# Designing a minibinder for an ACT domain

The target is an ACT domain-containing protein from a Planctomycetota bacterium.

Target sequence: MMEKRTQLSIAMENAPGQLGRLCRVLTQADVNIRGMCVSDATDVSVIRVLVSDTPAAEQALRQAGFAFTLQEVLVVTLDDRPGALEDLAVRLGQAGVNVHYLYGAANGAEGKAQLVLRVSDVETASEILSD

Starting binder sequence: GVTYEIDPRIGRYLADWLAGLPRPRRVMAVEERDGRAFLEIASSVSYDIVWSAISALYLYLLAVESEELKRNIRALMDKLRALAREVAAR

Backbone model:
């Protein structure tokens, strides 16, 4: 089970309080965070976010002066069991699709895990994972 | 204020980023003359605006492949880090 989504990649000073500032901006715009990954950098951090309302988040981030980009990502729902991620990774590798990164996303389905994947070839990955 | 002569490719990137901001760009602007690009920064610039520019440049650095352009981006980022420290010290 798979869906294409738009991820925000938000850059900011790597300092105490900056994640809180970002979260406040999204909260004030009534935007829910569906998944998030913070990557270490030097004095700049990049926060990858999947949100409930991408246009609203973009507007709020622009008004608050955040630097950000958009990326197309895949959201994949797997059975929450040993081997499920291995099966996915093997299928992608056999098709020549590299996974640049992945992180967990929130979902309400018991027994399922939802992952956000940034891949080298969204169309090929989408075809493989659709079936 | 300060003015930096910058790589024209960086100038176009920053001009686009600045144009997307809702607030007036009185404190930071890109000017292009005769194929040369200049980043002009008012003495009234805030710490937060300087760090937003550094952050925008970091996103650009991640997207480009030219080693020359990467060096030029890093060089401007270093100048802006120094400016941020000066602004914070006021």

All structures and binding outcomes here are computed predictions, and none has been measured in an experiment.

## Helix 3 and the target's strands

The first variant changes S55->V, A56->W and Y58->G in the binder, and is predicted to destabilize the complex severely. In the starting design, these helix 3 residues face the target: S55 rests against A11, A56 grazes A67, and Y58 covers V44 and V46. The variant cannot be placed reliably on the target. Added bulk may crowd the interface, while glycine removes the ring covering the valines and tends to weaken helices. The baseline, meaning the best design so far, remains the starting sequence.

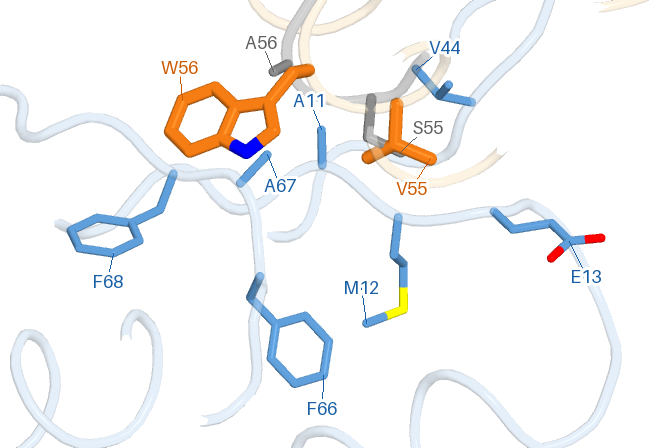
S55->V and A56->W near target A11 and A67, with old side chains in gray, new ones in orange and target residues in blue. Dashes in these pictures mark polar contacts in a single prediction; the description keeps to bonds found in a majority of the models.

With A53->V and L62->E, both in helix 3, predicted affinity is higher. Position 53 has no lasting target contact before or after, and E62 gives up leucine's faint touch on target V46. Elsewhere, binder W17 in helix 1 settles against target A67. The benefit may therefore be indirect, and neither change can take individual credit. Both enter the baseline.

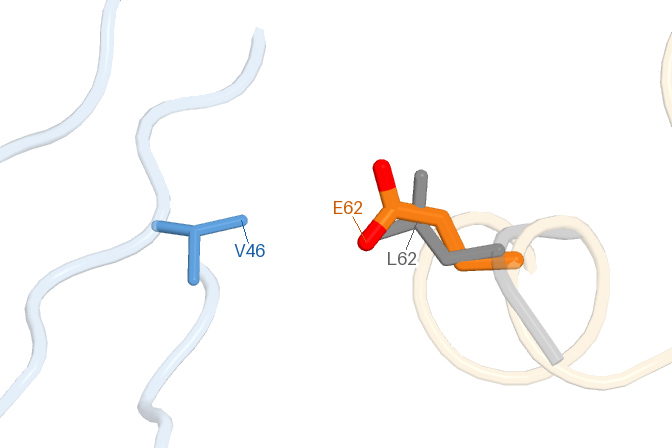
L62->E beside target V46.

The pair W51->A and R81->K has a strongly negative predicted effect. In the baseline, W51 lies against target E13 and D43, and R81 reaches from helix 4 to form a salt bridge with D43. The variant has no dependable bound structure. Lysine keeps the positive charge, whereas alanine cannot replace a broad indole ring, so losing tryptophan is the likelier cause. Neither change is kept.

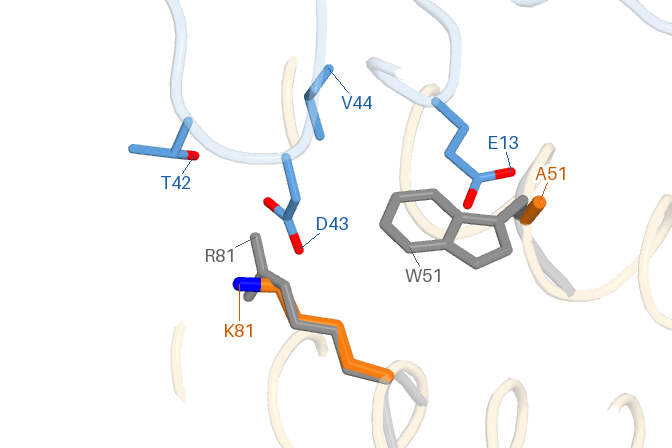
W51->A and R81->K near target E13 and D43, with the variant laid onto the earlier design's pose.

Combining P22->E, S55->N and R81->K lowers predicted affinity. E22 in helix 2 still touches target Q63, and K81 preserves the salt bridge to D43, which supports the suspicion about W51. N55 extends from target A11 to M12 and donates or accepts a hydrogen bond at the backbone of E13, but binder S52 loses its bond to the backbone of target G65. The longer side chain may disturb how the helix sits, and the variant is dropped.

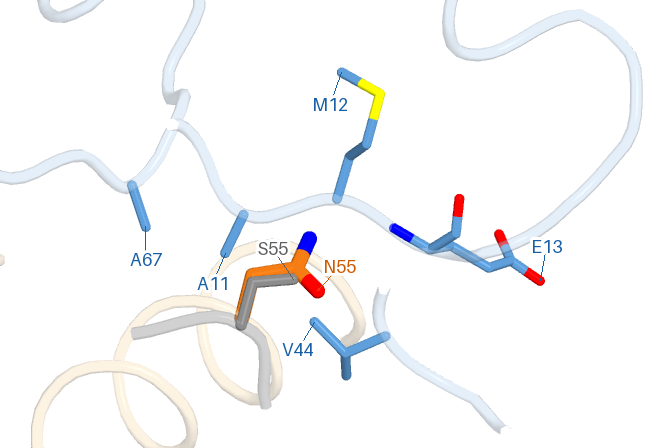
S55->N among target A11, M12 and E13.

Next, W51->E and I54->M are predicted to destabilize the complex greatly. No trustworthy pose emerges. Glutamate would replace the aromatic ring with a negative charge beside target E13 and D43, where repulsion is plausible. I54 only brushes target V44, so it has less contact to lose. The baseline stands.

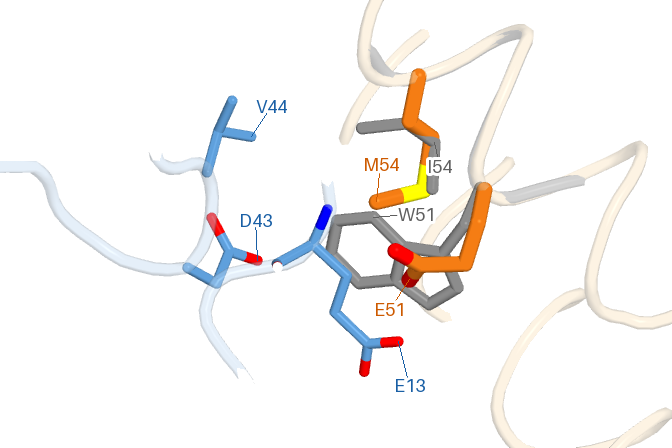
W51->E and I54->M near target E13, D43 and V44, with the variant laid onto the earlier design's pose.

## Helix 3 around target A11 and E13

For Y47->E with S52->F, both in helix 3, predicted affinity is much lower. Y47 normally leans on target E13 and hydrogen bonds to it, while E47 makes no lasting contact, consistent with like charges avoiding each other. F52 trades serine's bond to the G65 backbone for contact with target A11, M12 and E13. The binder shifts, separating its P22 from target Q63 and its R81 from D43. The ring's new contacts seem to come at the expense of the original fit, and both changes are discarded.

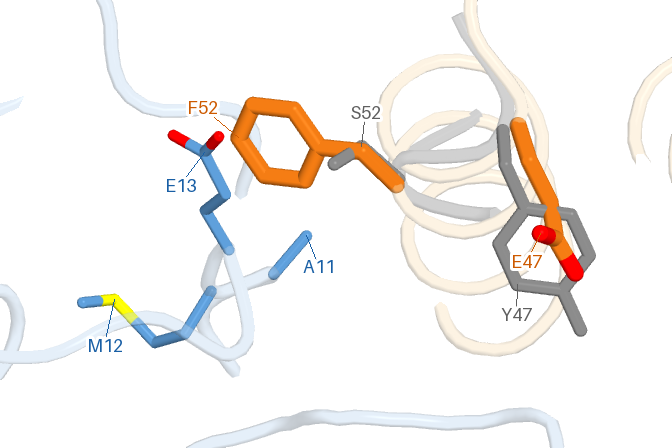
S52->F and Y47->E near target A11, M12 and E13, with the old binder laid onto the new pose.

The changes V2->E, A29->R and S55->A leave predicted affinity about the same. Positions 2 and 29, in the binder's strands, stay clear of the target. A55 meets target A11 just as serine does, suggesting that small size matters more here than the hydroxyl. With no clear gain, the baseline is retained.

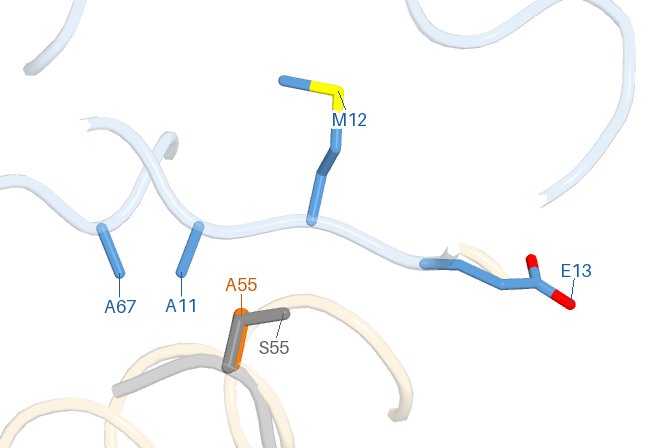
S55->A beside target A11.

The predicted effect of R25->K, S55->T and Y58->H is negative. In helix 2, K25 loses arginine's light contact with target Q63, A64 and G65. T55 touches target M12 as well as A11, while H58 keeps V44 but no longer reaches V46. A smaller, more polar ring probably covers the valines less well, and branched threonine may fit awkwardly. The variant is set aside.

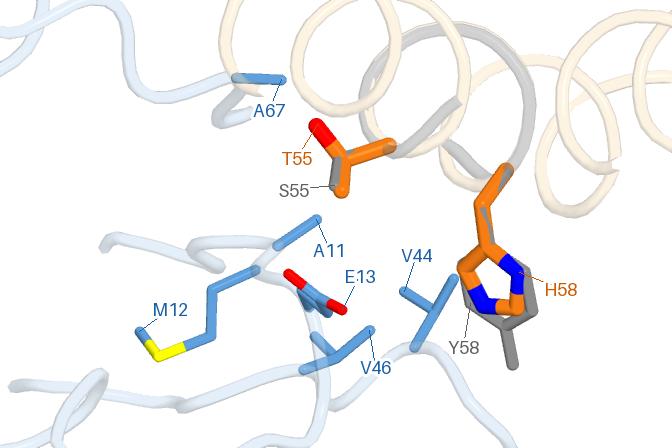
S55->T and Y58->H near target A11, M12, V44 and V46.

Together, W51->R and S55->H are predicted to destabilize the complex sharply, and the binder's placement becomes uncertain. Arginine might seem suited to the acidic target residues E13 and D43, but it lacks tryptophan's broad, rigid face. Histidine also puts a ring where a small serine meets A11. Either could be responsible, and neither is kept.

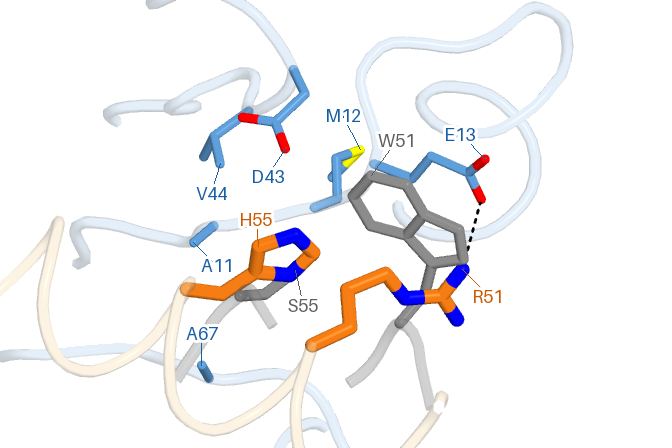
S55->H and W51->R near target A11, E13 and D43.

Predicted affinity also falls steeply with S52->F and S55->R. The baseline serines sit against the target's G65 backbone and A11, and no credible pose is found once both are enlarged. The helix probably lies too close to the target to accommodate this much bulk. Both serines stay.

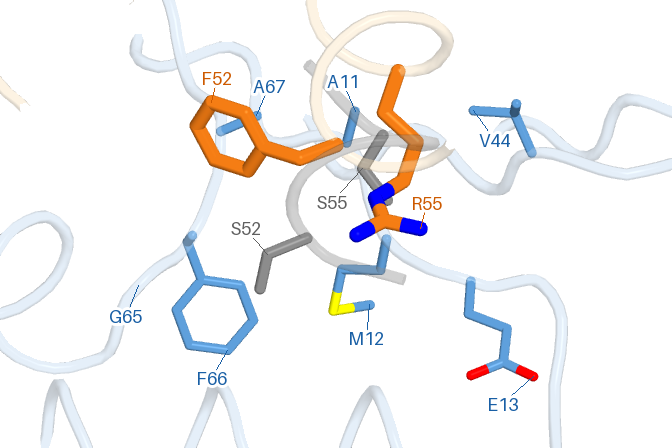
S55->R and S52->F near target A11, E13 and G65.

## The edge beside target R62 to G65

A variant carrying G20->N, L21->S and R25->S has an essentially neutral predicted effect. These positions span the end of helix 1, a loop and helix 2. N20 and S21 skim target R62 as their predecessors do, but position 21 loses its slight contact with G65, and S25 leaves the target. Binder R23 gains a hydrogen bond to the A64 backbone while approaching the like-charged target R21, and binder W17 leaves A67. Gains and losses may cancel, and the baseline is unchanged.

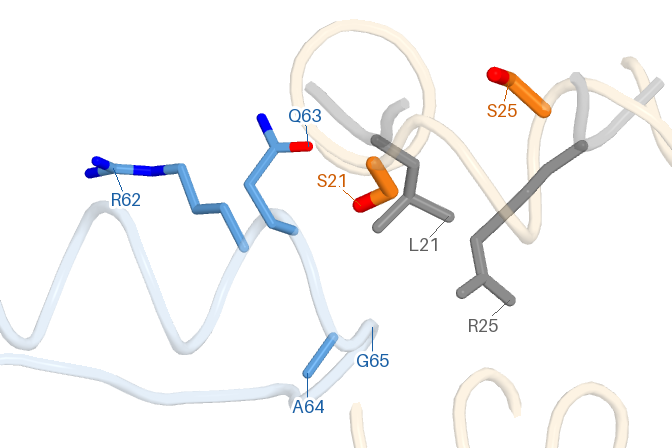
R25->S and L21->S beside target R62, Q63, A64 and G65.

## The patch around target A11 and A67

Y47->S, A56->Q and L59->M give much lower predicted affinity, with no well-defined complex. In the baseline, L59 of helix 3 nestles among target A11, A67, F68 and T69. Methionine is also hydrophobic, but more flexible. Meanwhile, serine is probably too short to reproduce Y47's bond to target E13, and glutamine adds bulk beside A67. These possible costs cannot be separated, and none of the changes is kept.

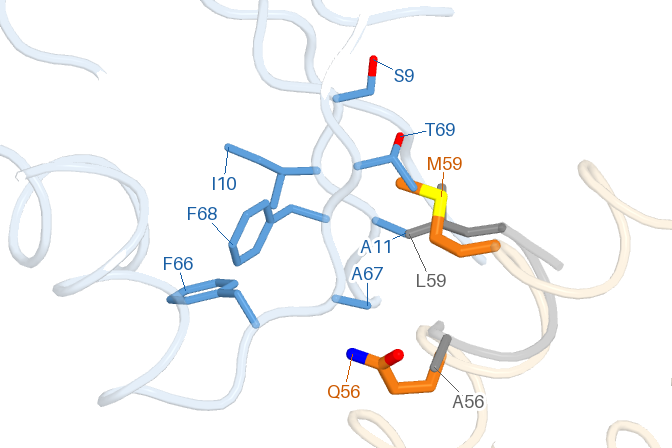
L59->M and A56->Q near target A11, A67, F68 and T69.

The combination W51->G, A56->I and L59->H is predicted to be strongly destabilizing. Again the binder has no reliable position. Glycine removes the ring lying over target E13 and D43, isoleucine may crowd A67, and histidine brings polarity into leucine's largely nonpolar site. The baseline holds.

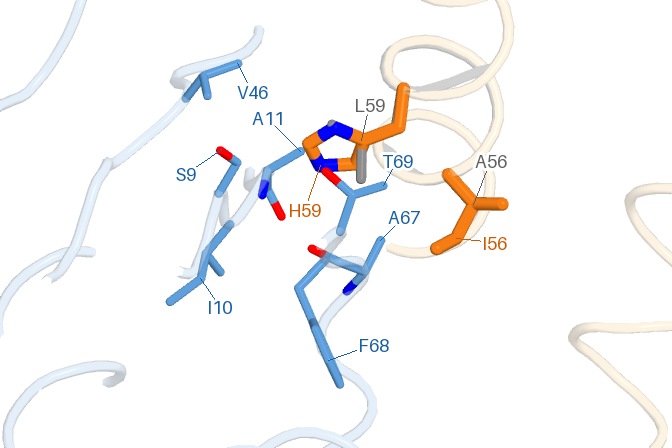
L59->H and A56->I near target A11, A67 and F68, with the variant laid onto the earlier design's pose.

With R25->Q, I54->M and L59->F, the predicted effect is negative. Q25 and M54 lose their slight contacts with target Q63 to G65 and V44, respectively. F59 keeps leucine's partners and also reaches target S9 and I10, while binder S55 gains a hydrogen bond to the A11 backbone. The contacts do not readily explain the decline, a reminder that touching more residues need not mean fitting better. The variant is dropped.

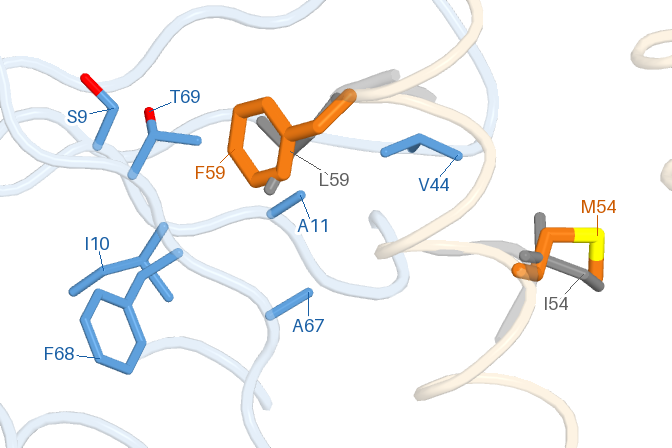
L59->F and I54->M near target S9, I10, A11, V44 and F68.

## Helix 1 and the approach to helix 3

Predicted affinity is little changed by I10->T, A15->R and S46->T. These binder positions, in helix 1 and the loop before helix 3, have no persistent target contact in either form. Binder S52 loses its hydrogen bond to the G65 backbone, which suggests that this bond is dispensable. The changes are not carried forward.

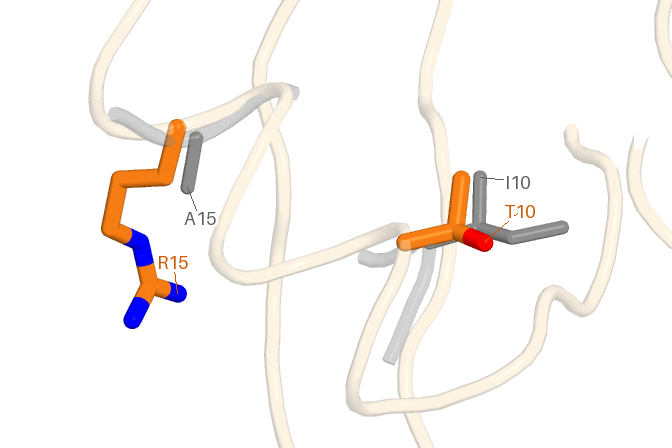
I10->T and A15->R, with no target residue close enough to be drawn.

## Helices 2 and 3 across the target surface

R25->N with S55->W is predicted to destabilize the complex heavily, leaving no convincing pose. R25 only grazes target Q63 to G65, and it has already been replaced in a neutral variant. Tryptophan is thus the stronger suspect, probably too large for the space against target A11. Neither change is adopted.

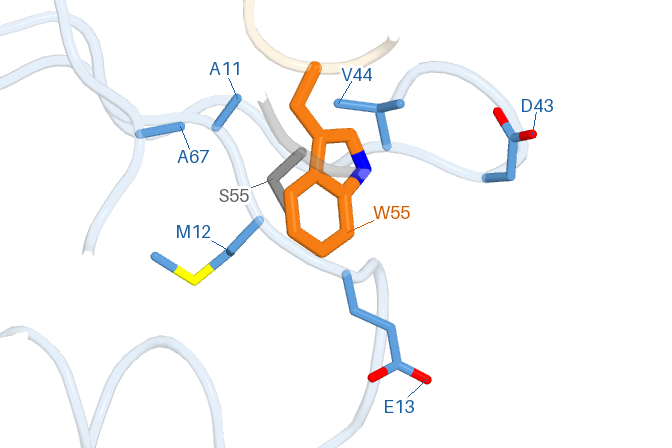
S55->W near target A11, M12, E13 and V44.

The predicted effect of W51->H, S55->D and L59->K is strongly negative, and the bound arrangement is unresolved. Histidine offers less surface than tryptophan to target E13 and D43. Aspartate and lysine would bury charges against A11 and the neighboring A67 to T69 stretch, at a likely cost in lost hydration. The baseline remains.

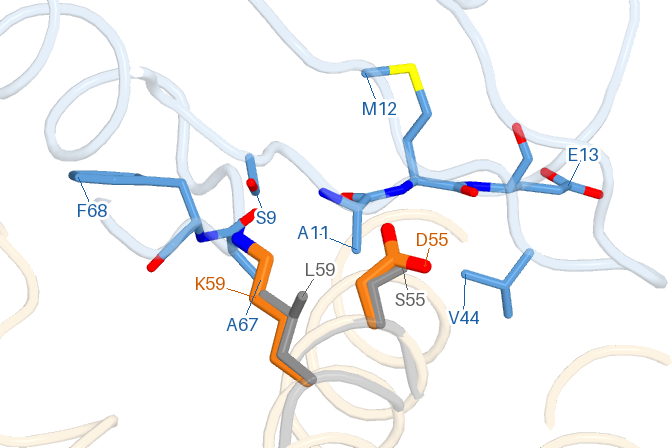
L59->K and S55->D near target A11, A67 and F68, with the variant laid onto the earlier design's pose.

With L21->M, P24->Q and Y47->R, predicted affinity is much higher. In the binder's loop, M21 rests against target R62 and G65, which leucine only skims. Q24 in helix 2 hydrogen bonds to the G65 backbone, where proline has no lasting contact. R47 replaces tyrosine's hydrogen bond with a salt bridge to target E13.

Binder R23 also bonds to the A64 backbone, despite nearing target R21, while binder P22 leaves Q63 and S52 releases G65. The R23 contacts also appear in an earlier neutral variant, so they are unlikely to explain the gain alone. Closer packing at this edge and charge pairing at E13 may both contribute. All three changes join the baseline.

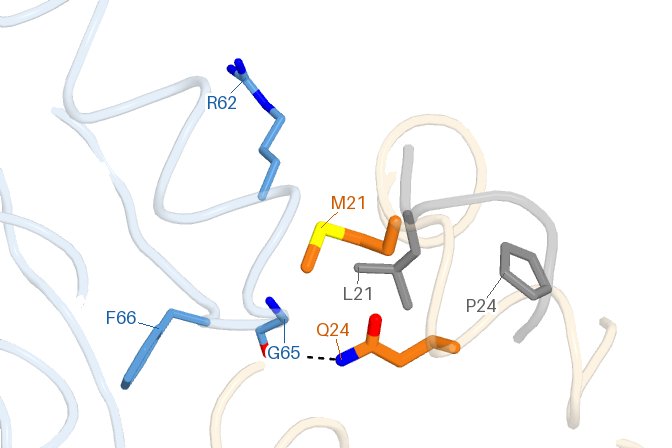
L21->M and P24->Q near target R62, G65 and F66.

Against this baseline, R47->D and S55->F lower predicted affinity drastically. No reliable complex is obtained. Aspartate would turn the salt bridge with target E13 into a repulsion, and phenylalanine probably overfills the space beside A11. Both changes are rejected.

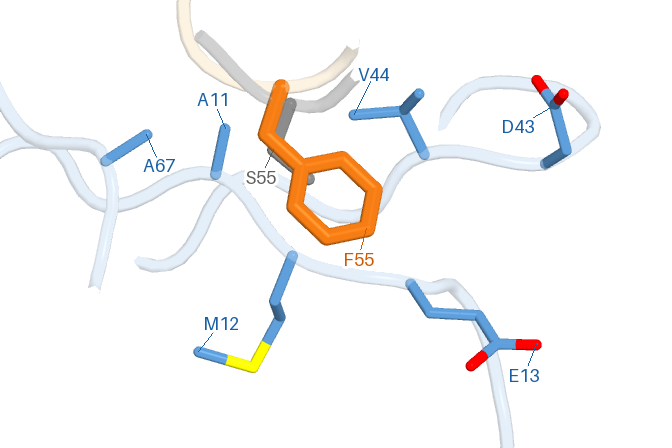
S55->F near target A11, M12, E13 and V44.

## What the target asks of a binder

The best design carries L21->M, P24->Q, Y47->R, A53->V and L62->E. Its interface is modelled with confidence, and its predicted affinity is far higher than that of the starting design.

Final binder sequence: GVTYEIDPRIGRYLADWLAGMPRQRRVMAVEERDGRAFLEIASSVSRDIVWSVISALYLYLEAVESEELKRNIRALMDKLRALAREVAAR

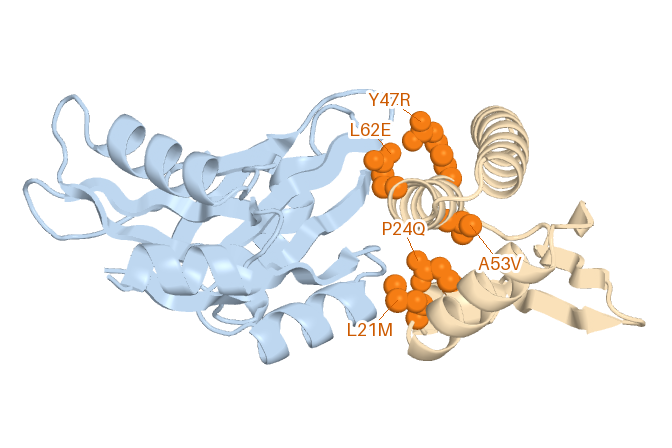
The whole final complex, with the target in pale blue, the binder in pale orange and side chains that differ from the start as orange spheres.

The predictions favor a binder whose helix 3 lies close against the target's strands. They favor broad aromatic side chains at W51, over target E13 and D43, and at Y58, over V44 and V46. Leucine suits position 59, among target A11, A67, F68 and T69, while position 55 appears to need serine or alanine against A11. Because changes always come in groups, these preferences are inferences.

Around this core, the predictions favor positive charges facing the target's acids, with R47 at E13 and R81 at D43. At the edge, the best design sets W17 against target A67 and M21 against R62 and G65, while R23 and Q24 hydrogen bond to the backbone of A64 and G65.

The predictions argue against replacing W51, adding bulk at binder positions 52, 55 or 56, placing acidic residues opposite target E13, and burying charges in the hydrophobic patch around target A11.